# Mutational analysis of a minibinder against a DUF3293 domain

A surface built mostly from loops poses an awkward chemical problem for a helical binder. Nonpolar side chains lie among exposed backbone groups and charged residues, so a partner must cover the greasy patches without leaving the polar groups stranded. The site examined here, on a DUF3293 domain-containing protein from a Saprospiraceae bacterium, was of this kind, and the binder was a 70-residue miniprotein. All structures and outcomes described below were computed, and none was measured.

Target sequence: MSKPVIVIRKVEDSPDWVDRELLTAYIRTEYRGENDAVLHIGCALPPMLLRRLSNNRIRTLAVLTAWNPASVLLPEKENRLRTRALKEDLSLAGTTFWRGFNVDPGGCWPAEESFWAFGIDAARAVALGRRYGQNALVWWEPGATPALWWL

Starting binder sequence: SDADDEAIARFRREFAALPLSGLSPEEKLEAHERVSESHLRRSRSPRVRRVVRAQFKRVAHHLRREIAEQ

Co-folded model of the target and the binder:
Amino acid sequence: MSKPVIVIRKVEDSPDWVDRELLTAYIRTEYRGENDAVLHIGCALPPMLLRRLSNNRIRTLAVLTAWNPASVLLPEKENRLRTRALKEDLSLAGTTFWRGFNVDPGGCWPAEESFWAFGIDAARAVALGRRYGQNALVWWEPGATPALWWL
Amino acid sequence: SDADDEAIARFRREFAALPLSGLSPEEKLEAHERVSESHLRRSRSPRVRRVVRAQFKRVAHHLRREIAEQ
Repeated sequence: MSKPVIVIRKVEDSPDWVDRELLTAYIRTEYRGENDAVLHIGCALPPMLLRRLSNNRIRTLAVLTAWNPASVLLPEKENRLRTRALKEDLSLAGTTFWRGFNVDPGGCWPAEESFWAFGIDAARAVALGRRYGQNALVWWEPGATPALWWL
Repeated sequence: SDADDEAIARFRREFAALPLSGLSPEEKLEAHERVSESHLRRSRSPRVRRVVRAQFKRVAHHLRREIAEQ
């Protein structure tokens, strides 16, 4: 079983199924959470978020979505059902999470509902992203900026 | 062009509307391939063809992983 996880800012470092347009879309996306927190790939977390994570001894953060698997644009009703299923998966595992939205600042793609999963282990985050057919997830750990993991 | 945009939108709608319920990953892959090839035959636009191929490649990656894990 392969577990290819790649931290990427350049097309030449991407898997062969990832094109430049896809990478660019993920890099420019605003990953919005609760309390006005916003993440960007490769940019430091907001200081207030960092303090909150440290104070609560949270050592991992994954941003996960169930919307539009493999970038296939599904009807909103179907995407909301998928979001409900992902929420149930997180809840049954006892995962602490915030609701989020992944927003294209240029408005070319509809916003996607997401979850910020705190304290989740990497293998579970990867398994959930793959269960919902996602191209990628966003991963953060202390001392780093948010990274893009291709699934 | 406007024609390219319309072709891409049509492809995306047909791709998303595929009736996949109850299909195996292999059958899903075949269905996605069939729609992709149909749209490639209908368009000579490099831009449209690039979009179609890229979308199929992404879906194929995920489905081939599922097949390999059986």

In the starting model, the binder's third helix supplied most of the interface. Its Gln55 hydrogen-bonded to the backbone of target Ala70, while Lys57 and Arg58 rested against target Trp17 and Leu22, respectively. Binder His61 packed against target Trp17 and Leu151, hydrogen-bonding to the former and to the backbone of the latter. Binder His62 lay on target Ala70 and hydrogen-bonded to Asn135, and binder Arg65 lay against the like-charged target Arg130 while hydrogen-bonding to the Leu151 backbone. From the first helix, Phe15 reached target Val72.

Each step introduced one or more mutations into the reference, meaning the best design up to that point, and was judged against it.

## Step 1: R58K

R58K, in the third helix, was predicted to weaken binding severely. Arg58 had packed against target Leu22, whereas the lysine lay against Trp17. The binder shifted on the target, and its Lys57 lost contact with Trp17. Since both residues are positive, charge alone was evidently insufficient here, and the loss of the Leu22 contact may have contributed. The starting design remained the reference.

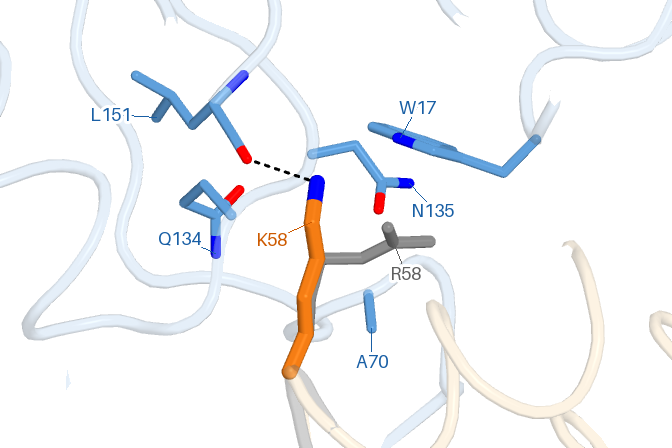
R58K near target Trp17, Ala70, Gln134, Asn135 and Leu151, with the earlier binder overlaid on the new pose; in the close-ups, old side chains are gray, new ones orange and target residues blue. In every panel, a dashed line is a polar contact in that particular model; only those that persist from model to model count as bonds in the text.

## Step 2: E33R

E33R left predicted binding essentially unchanged. Neither glutamate nor arginine at this second-helix position made a lasting contact with the target, which probably explains why even a charge reversal mattered so little. The mutation was not kept.

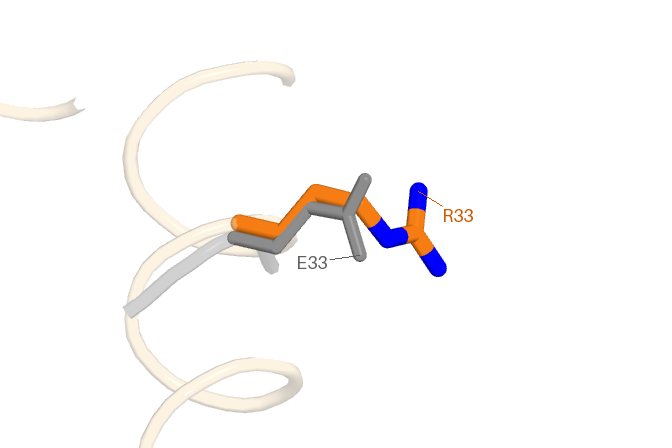
E33R, with no target residue near enough to be drawn.

## Step 3: D2E

D2E was predicted to be tolerated, without benefit. It lengthened an acidic side chain at the beginning of the first helix, where neither residue engaged the target. The reference stayed as it was.

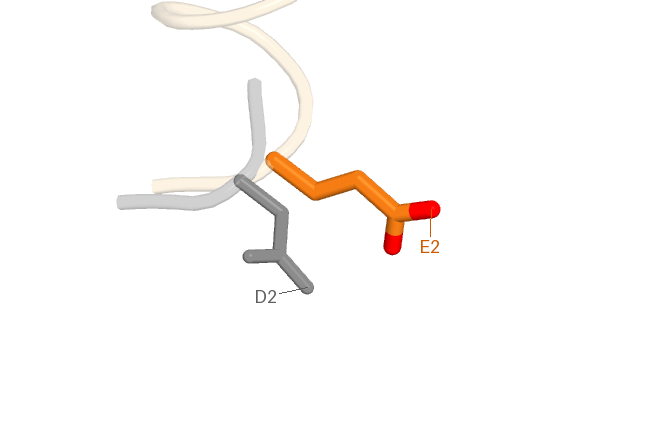
D2E, with no target residue within drawing range.

## Step 4: E14Q/H32Y

The E14Q/H32Y variant outperformed the reference in silico. Position 14, in the first helix, made no consistent target contact before or after losing its charge. In the second helix, His32 had also been out of contact, but the larger tyrosine just grazed target Val72. Elsewhere, binder Arg58 gained packing against target Ser71.

An aromatic ring beside a valine could add some nonpolar burial, but the contact was marginal, and neither mutation was tested alone. The gain therefore belonged to the pair, and both were carried forward in the new reference.

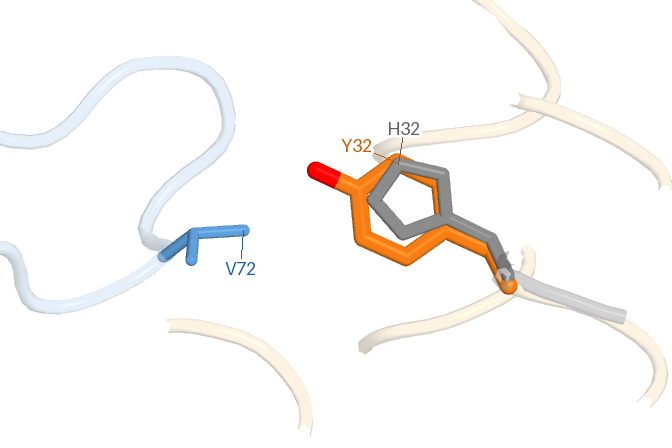
H32Y beside target Val72.

## Step 5: A16F/Y32K

A16F/Y32K was predicted to be highly damaging. No reliable binding pose emerged, so the new side chains could not be assigned contacts. In the reference, Ala16 of the first helix had lightly brushed target Val72, Leu73 and Leu74, and Tyr32 had bordered Val72. A phenylalanine may have been too large for the space, or a charged lysine unsuited to this nonpolar edge. The two effects could not be separated, and both mutations were dropped.

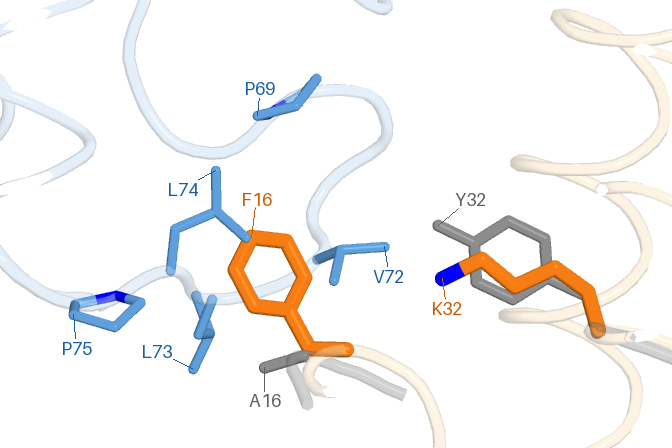
A16F/Y32K overlaid on the earlier design's pose, with target Pro69, Val72, Leu73, Leu74 and Pro75.

## Step 6: H61I/R65H

H61I/R65H was expected to reduce affinity sharply. This variant also could not be placed on the target with confidence. The original residues, one turn apart on the third helix, had both hydrogen-bonded to the backbone of target Leu151, and His61 had also bonded to Trp17. Isoleucine has no side-chain hydrogen-bonding group, and histidine lacks the reach of arginine, so the pair plausibly dismantled this polar network. The reference was retained.

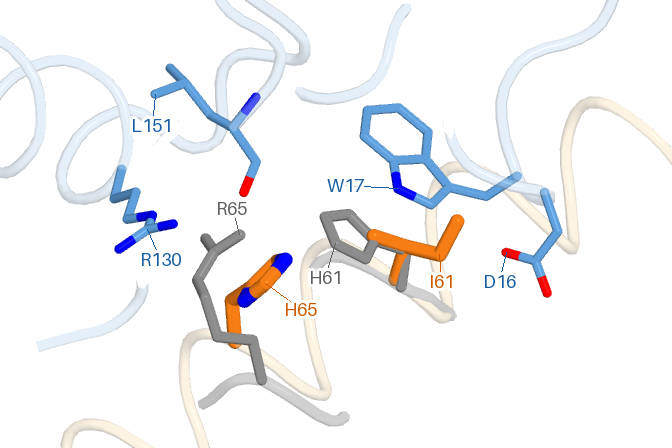
H61I/R65H overlaid on the earlier design's pose, with target Asp16, Trp17, Arg130 and Leu151.

## Step 7: R58I

With R58I, the binder was predicted to bind more tightly. In the reference, Arg58 had formed a salt bridge with target Asp19 and packed against Leu22 and Ser71. Isoleucine gave up the salt bridge, kept Leu22 and gained Ala70. Binder Gln55 now packed against Ser71, while binder Lys57 lost its packing on Trp17.

A compact, branched hydrocarbon suits a space bordered by leucine and alanine, and it carries no charge that must be stripped of water. That fit apparently outweighed the ion pair. The reading also agreed with step 1, where lysine had failed to keep the Leu22 contact. R58I joined E14Q/H32Y in the reference.

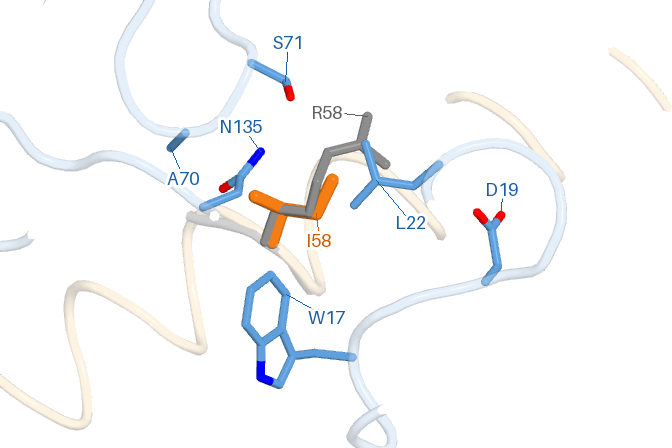
R58I among target Trp17, Asp19, Leu22, Ala70, Ser71 and Asn135.

## Step 8: L18I

L18I made no appreciable difference to predicted affinity. The residue lay in a binder loop, and neither isomer held a contact with the target. Leu18 was retained.

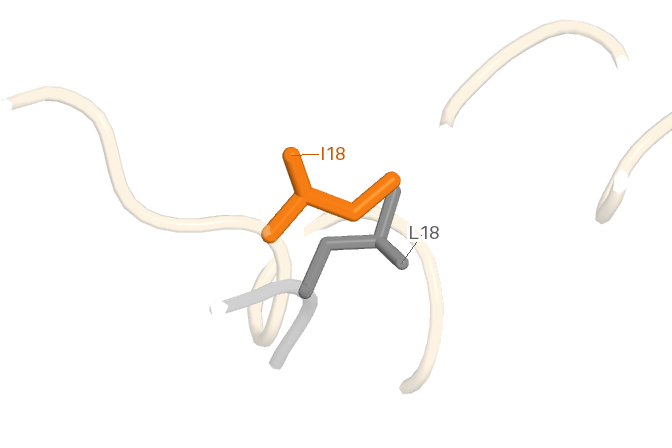
L18I, with no target residue close enough to show.

## Step 9: S38A/R42A

The S38A/R42A variant performed about as well as the reference in silico. Both positions lay in the second helix and were clear of the target before and after mutation, so removing a hydroxyl and a positive charge cost no interface contact. Neither change was adopted.

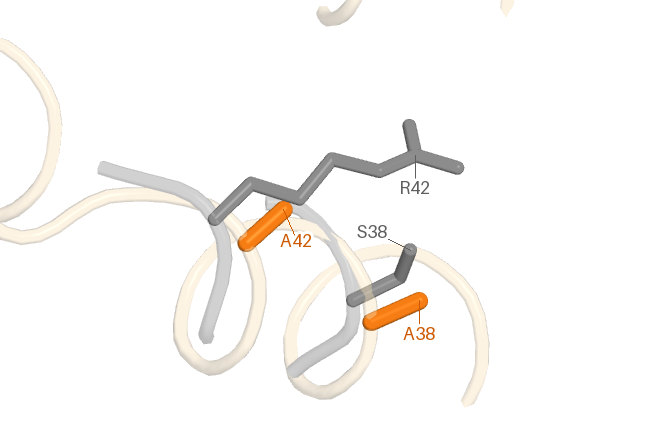
S38A/R42A, with no target residue near enough to appear.

## Step 10: R42A

On its own, R42A was likewise predicted to be neutral. Position 42 again had no steady partner on the target. The result suggested that the preceding step had not concealed a gain and a loss that cancelled. The reference was unchanged.

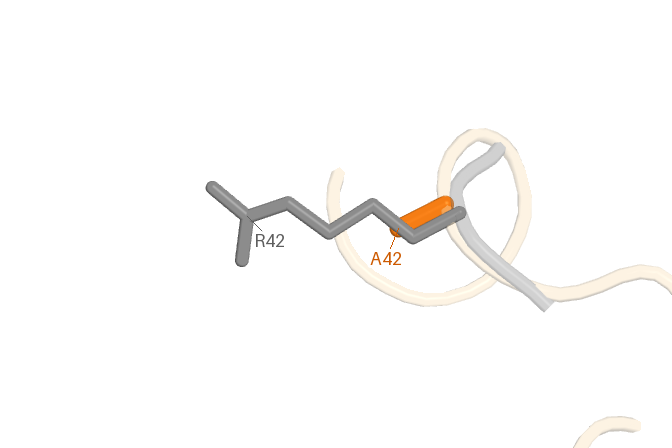
R42A, with no target residue in drawing range.

## Step 11: E30A/S38A

E30A/S38A was expected to leave affinity about where it was. These second-helix positions did not engage the target in either form, consistent with the other alanine substitutions along this helix. The pair was not carried forward.

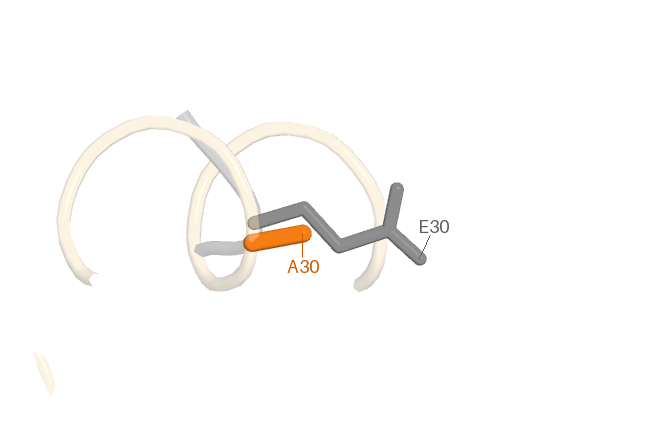
E30A, with no target residue close enough to be drawn.

## Step 12: H61W/E69L

H61W/E69L was predicted to weaken binding greatly. Tryptophan at position 61 packed against target Trp17, Asp19, Leu22 and Trp150, but lost the histidine's hydrogen bonds and its packing on Leu151. Near the end of the third helix, Glu69 had rested on target Met1, whereas the leucine found no stable partner. Binder Arg65 also stopped packing against target Arg130.

Broader contact by a large ring thus did not rescue the variant. Lost hydrogen bonds were a plausible cause, although the change at position 69 may have shared the responsibility. Both mutations were discarded.

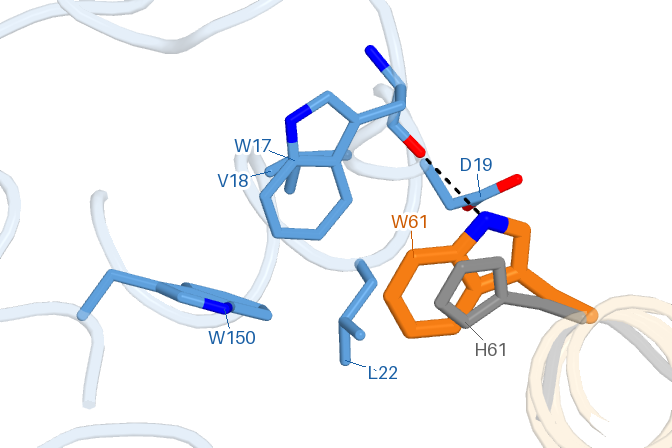
H61W with target Trp17, Val18, Asp19, Leu22 and Trp150, the earlier binder overlaid on the new pose.

## Step 13: Q55V

The Q55V variant was predicted to bind more weakly. Gln55, in the third helix, had hydrogen-bonded to the backbone of target Ala70 and packed against Ser71. Valine, shorter and nonpolar, maintained neither interaction. Binder Phe15 also lost its packing on target Val72, although Lys57 regained Trp17. The exposed backbone of this loop seemed to need a polar side chain long enough to reach it, and Gln55 stayed.

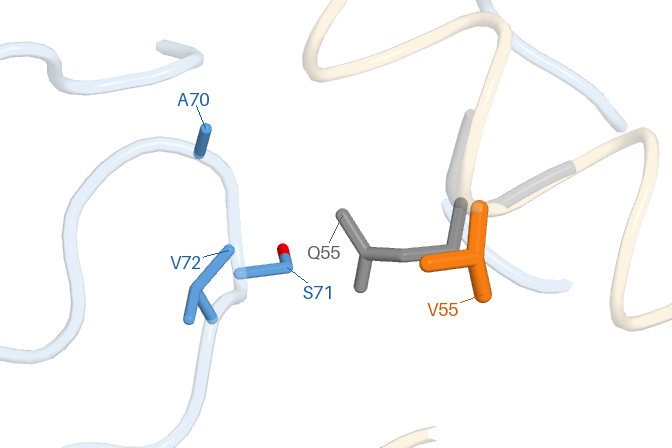
Q55V beside target Ala70, Ser71 and Val72.

## Step 14: R65K/E69D

R65K/E69D underperformed the reference in silico by a wide margin. Lys65 kept the hydrogen bond to the backbone of target Leu151 and remained near the positive Arg130, but no longer packed against it. Asp69 exchanged the Met1 contact for a salt bridge with target Lys3. Binder Gln55 and His61 lost their packing on Ser71 and Leu151, respectively.

The flat guanidinium groups of two arginines can stack despite their like charge, whereas lysine may have kept the repulsion without that compensation. Neither mutation was isolated, but preserving both charges and adding an ion pair was not enough. The pair was rejected.

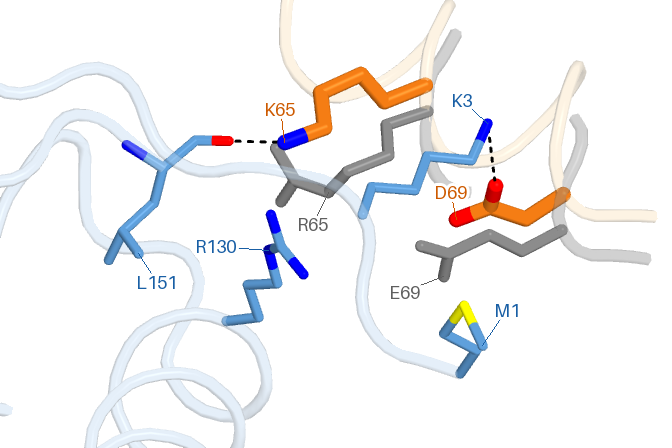
R65K/E69D with target Met1, Lys3, Arg130 and Leu151.

## Step 15: K57R/H61N

For K57R/H61N, a large loss of affinity was predicted. Lys57 had only skimmed target Asp16 and Trp17, whereas arginine formed salt bridges with Asp19 and Glu21 and packed against the latter. Asn61 retained none of the histidine's contacts and merely grazed Asp19.

The binder moved. Its Arg12 gained hydrogen bonds to the backbone of target Gly107 and Cys108 and packed on Pro110, but Phe15 lost Val72, and Gln55 lost both Ala70 and Ser71. The arginine may have drawn the helix toward the acidic residues, or the asparagine may have released it from Trp17. Neither mutation was retained.

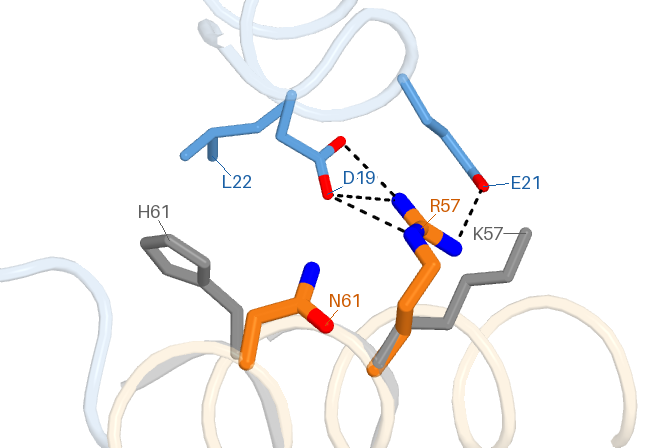
K57R/H61N near target Asp19, Glu21 and Leu22, the earlier binder overlaid on the new pose.

## Step 16: H61F

H61F alone was predicted to be severely damaging. The variant yielded no dependable pose. Phenylalanine offers a ring of roughly similar size but cannot make the histidine's hydrogen bonds to target Trp17 and the Leu151 backbone. Together with the paired variants containing isoleucine, tryptophan and asparagine, this suggested that the position needed both a compact ring and precisely placed polar atoms. His61 was kept.

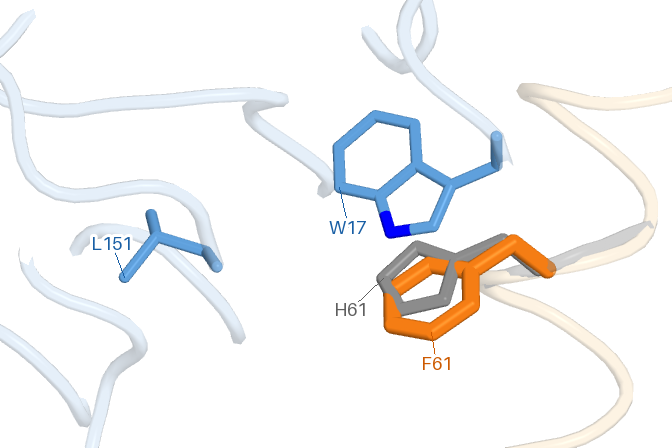
H61F overlaid on the earlier design's pose, with target Trp17 and Leu151.

## Step 17: I58M/R65Q

I58M/R65Q was expected to reduce affinity markedly. Methionine still packed against target Leu22 but exchanged Ala70 for Trp17 and Ser71, while binder Gln55 lost its Ser71 contact. Gln65 made only glancing contact with target Lys3, Arg130 and Leu151, without the backbone hydrogen bond.

Removing the like-charge pairing therefore brought no net benefit in this combination. The flexible methionine, the shorter glutamine or both could have been responsible, and the reference stood.

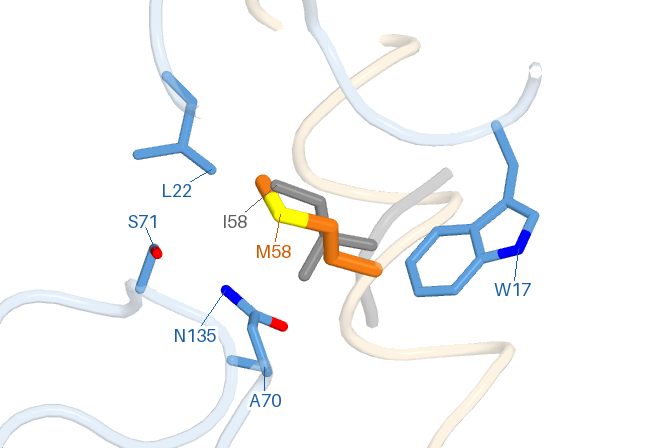
I58M among target Trp17, Leu22, Ala70, Ser71 and Asn135.

## Step 18: R12W

R12W was predicted to weaken binding substantially. Arginine and tryptophan at this first-helix position both packed against target Trp109, so the contacts did not explain the result. An arginine can form a cation–π interaction with an indole ring, but that remained a conjecture here. Arg12 was retained.

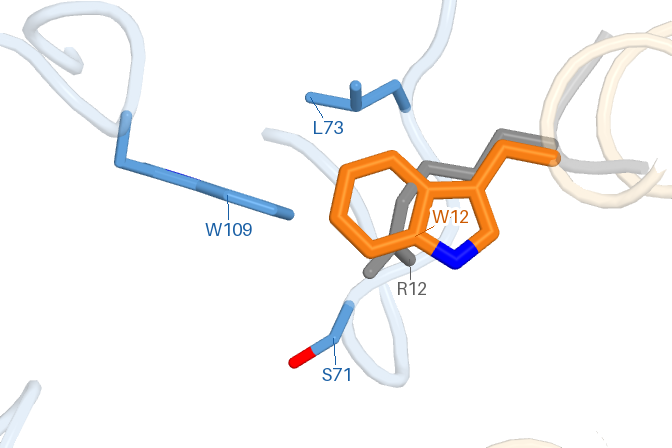
R12W near target Ser71, Leu73 and Trp109.

## Step 19: E69N

The E69N variant was predicted to bind far more weakly. The shorter, neutral asparagine lost the packing against target Met1, and binder Gln55 no longer packed against Ser71. These modest changes only partly accounted for so large an effect. Glutamate's length may have mattered, since leucine and aspartate had also missed Met1, although each had accompanied another mutation. E69N was not adopted.

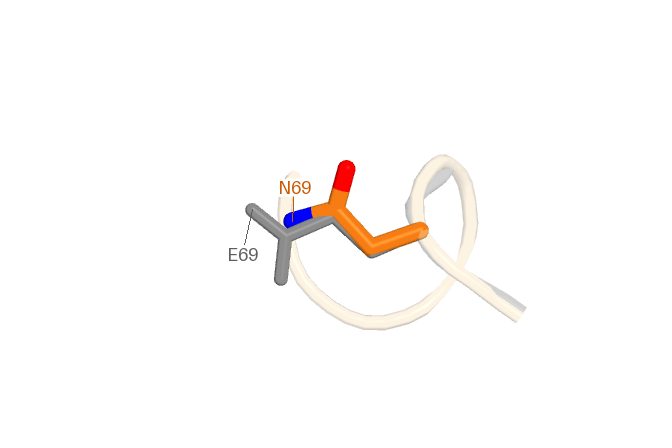
E69N, with the earlier binder overlaid on the new pose and no target residue near enough to be drawn.

## The resulting design

The best design overall was E14Q/H32Y/R58I, reached at step 7. It outperformed the starting binder in silico, and its interface was modelled with confidence.

Final binder sequence: SDADDEAIARFRRQFAALPLSGLSPEEKLEAYERVSESHLRRSRSPRVRRVVRAQFKIVAHHLRREIAEQ

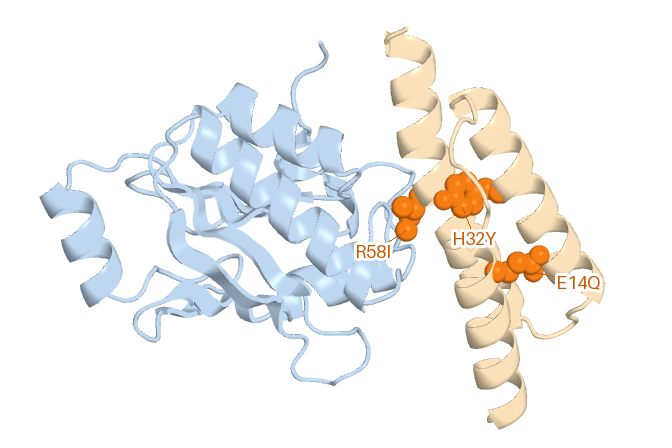
The final complex, with the target in pale blue, the binder in pale orange and side chains that differ from the start as orange spheres.

## What the predictions favored at this site

The modelled interface rested mainly on the binder's third helix. The predictions favored a long polar side chain at position 55 for the backbone of target Ala70, and a branched hydrophobe at 58 between Leu22 and Ala70. They favored histidine at 61 to link Trp17 and Leu151, and glutamate at 69 against Met1. Arginine at 65, meeting Arg130 and the Leu151 backbone, also appeared preferable, although it was only replaced in paired mutations.

In the first helix, arginine at 12 was preferred to tryptophan against target Trp109. Binder Phe15 on Val72, and His62 on Ala70 and Asn135, persisted in the final model but were never varied. Gln14 and Tyr32 were supported only as a pair, while the changes tried at positions 2, 18, 30, 33, 38 and 42 had little predicted effect.

The predictions argued against trading hydrogen-bonding residues for hydrophobic ones at 55 and 61, against combining bulk at 16 with charge at 32, and against assuming that lysine could stand in for arginine. New salt bridges were no guarantee of improvement either. What this target appeared to favor was close nonpolar packing around Leu22 and Ala70, with the hydrogen bonds to its loops left intact.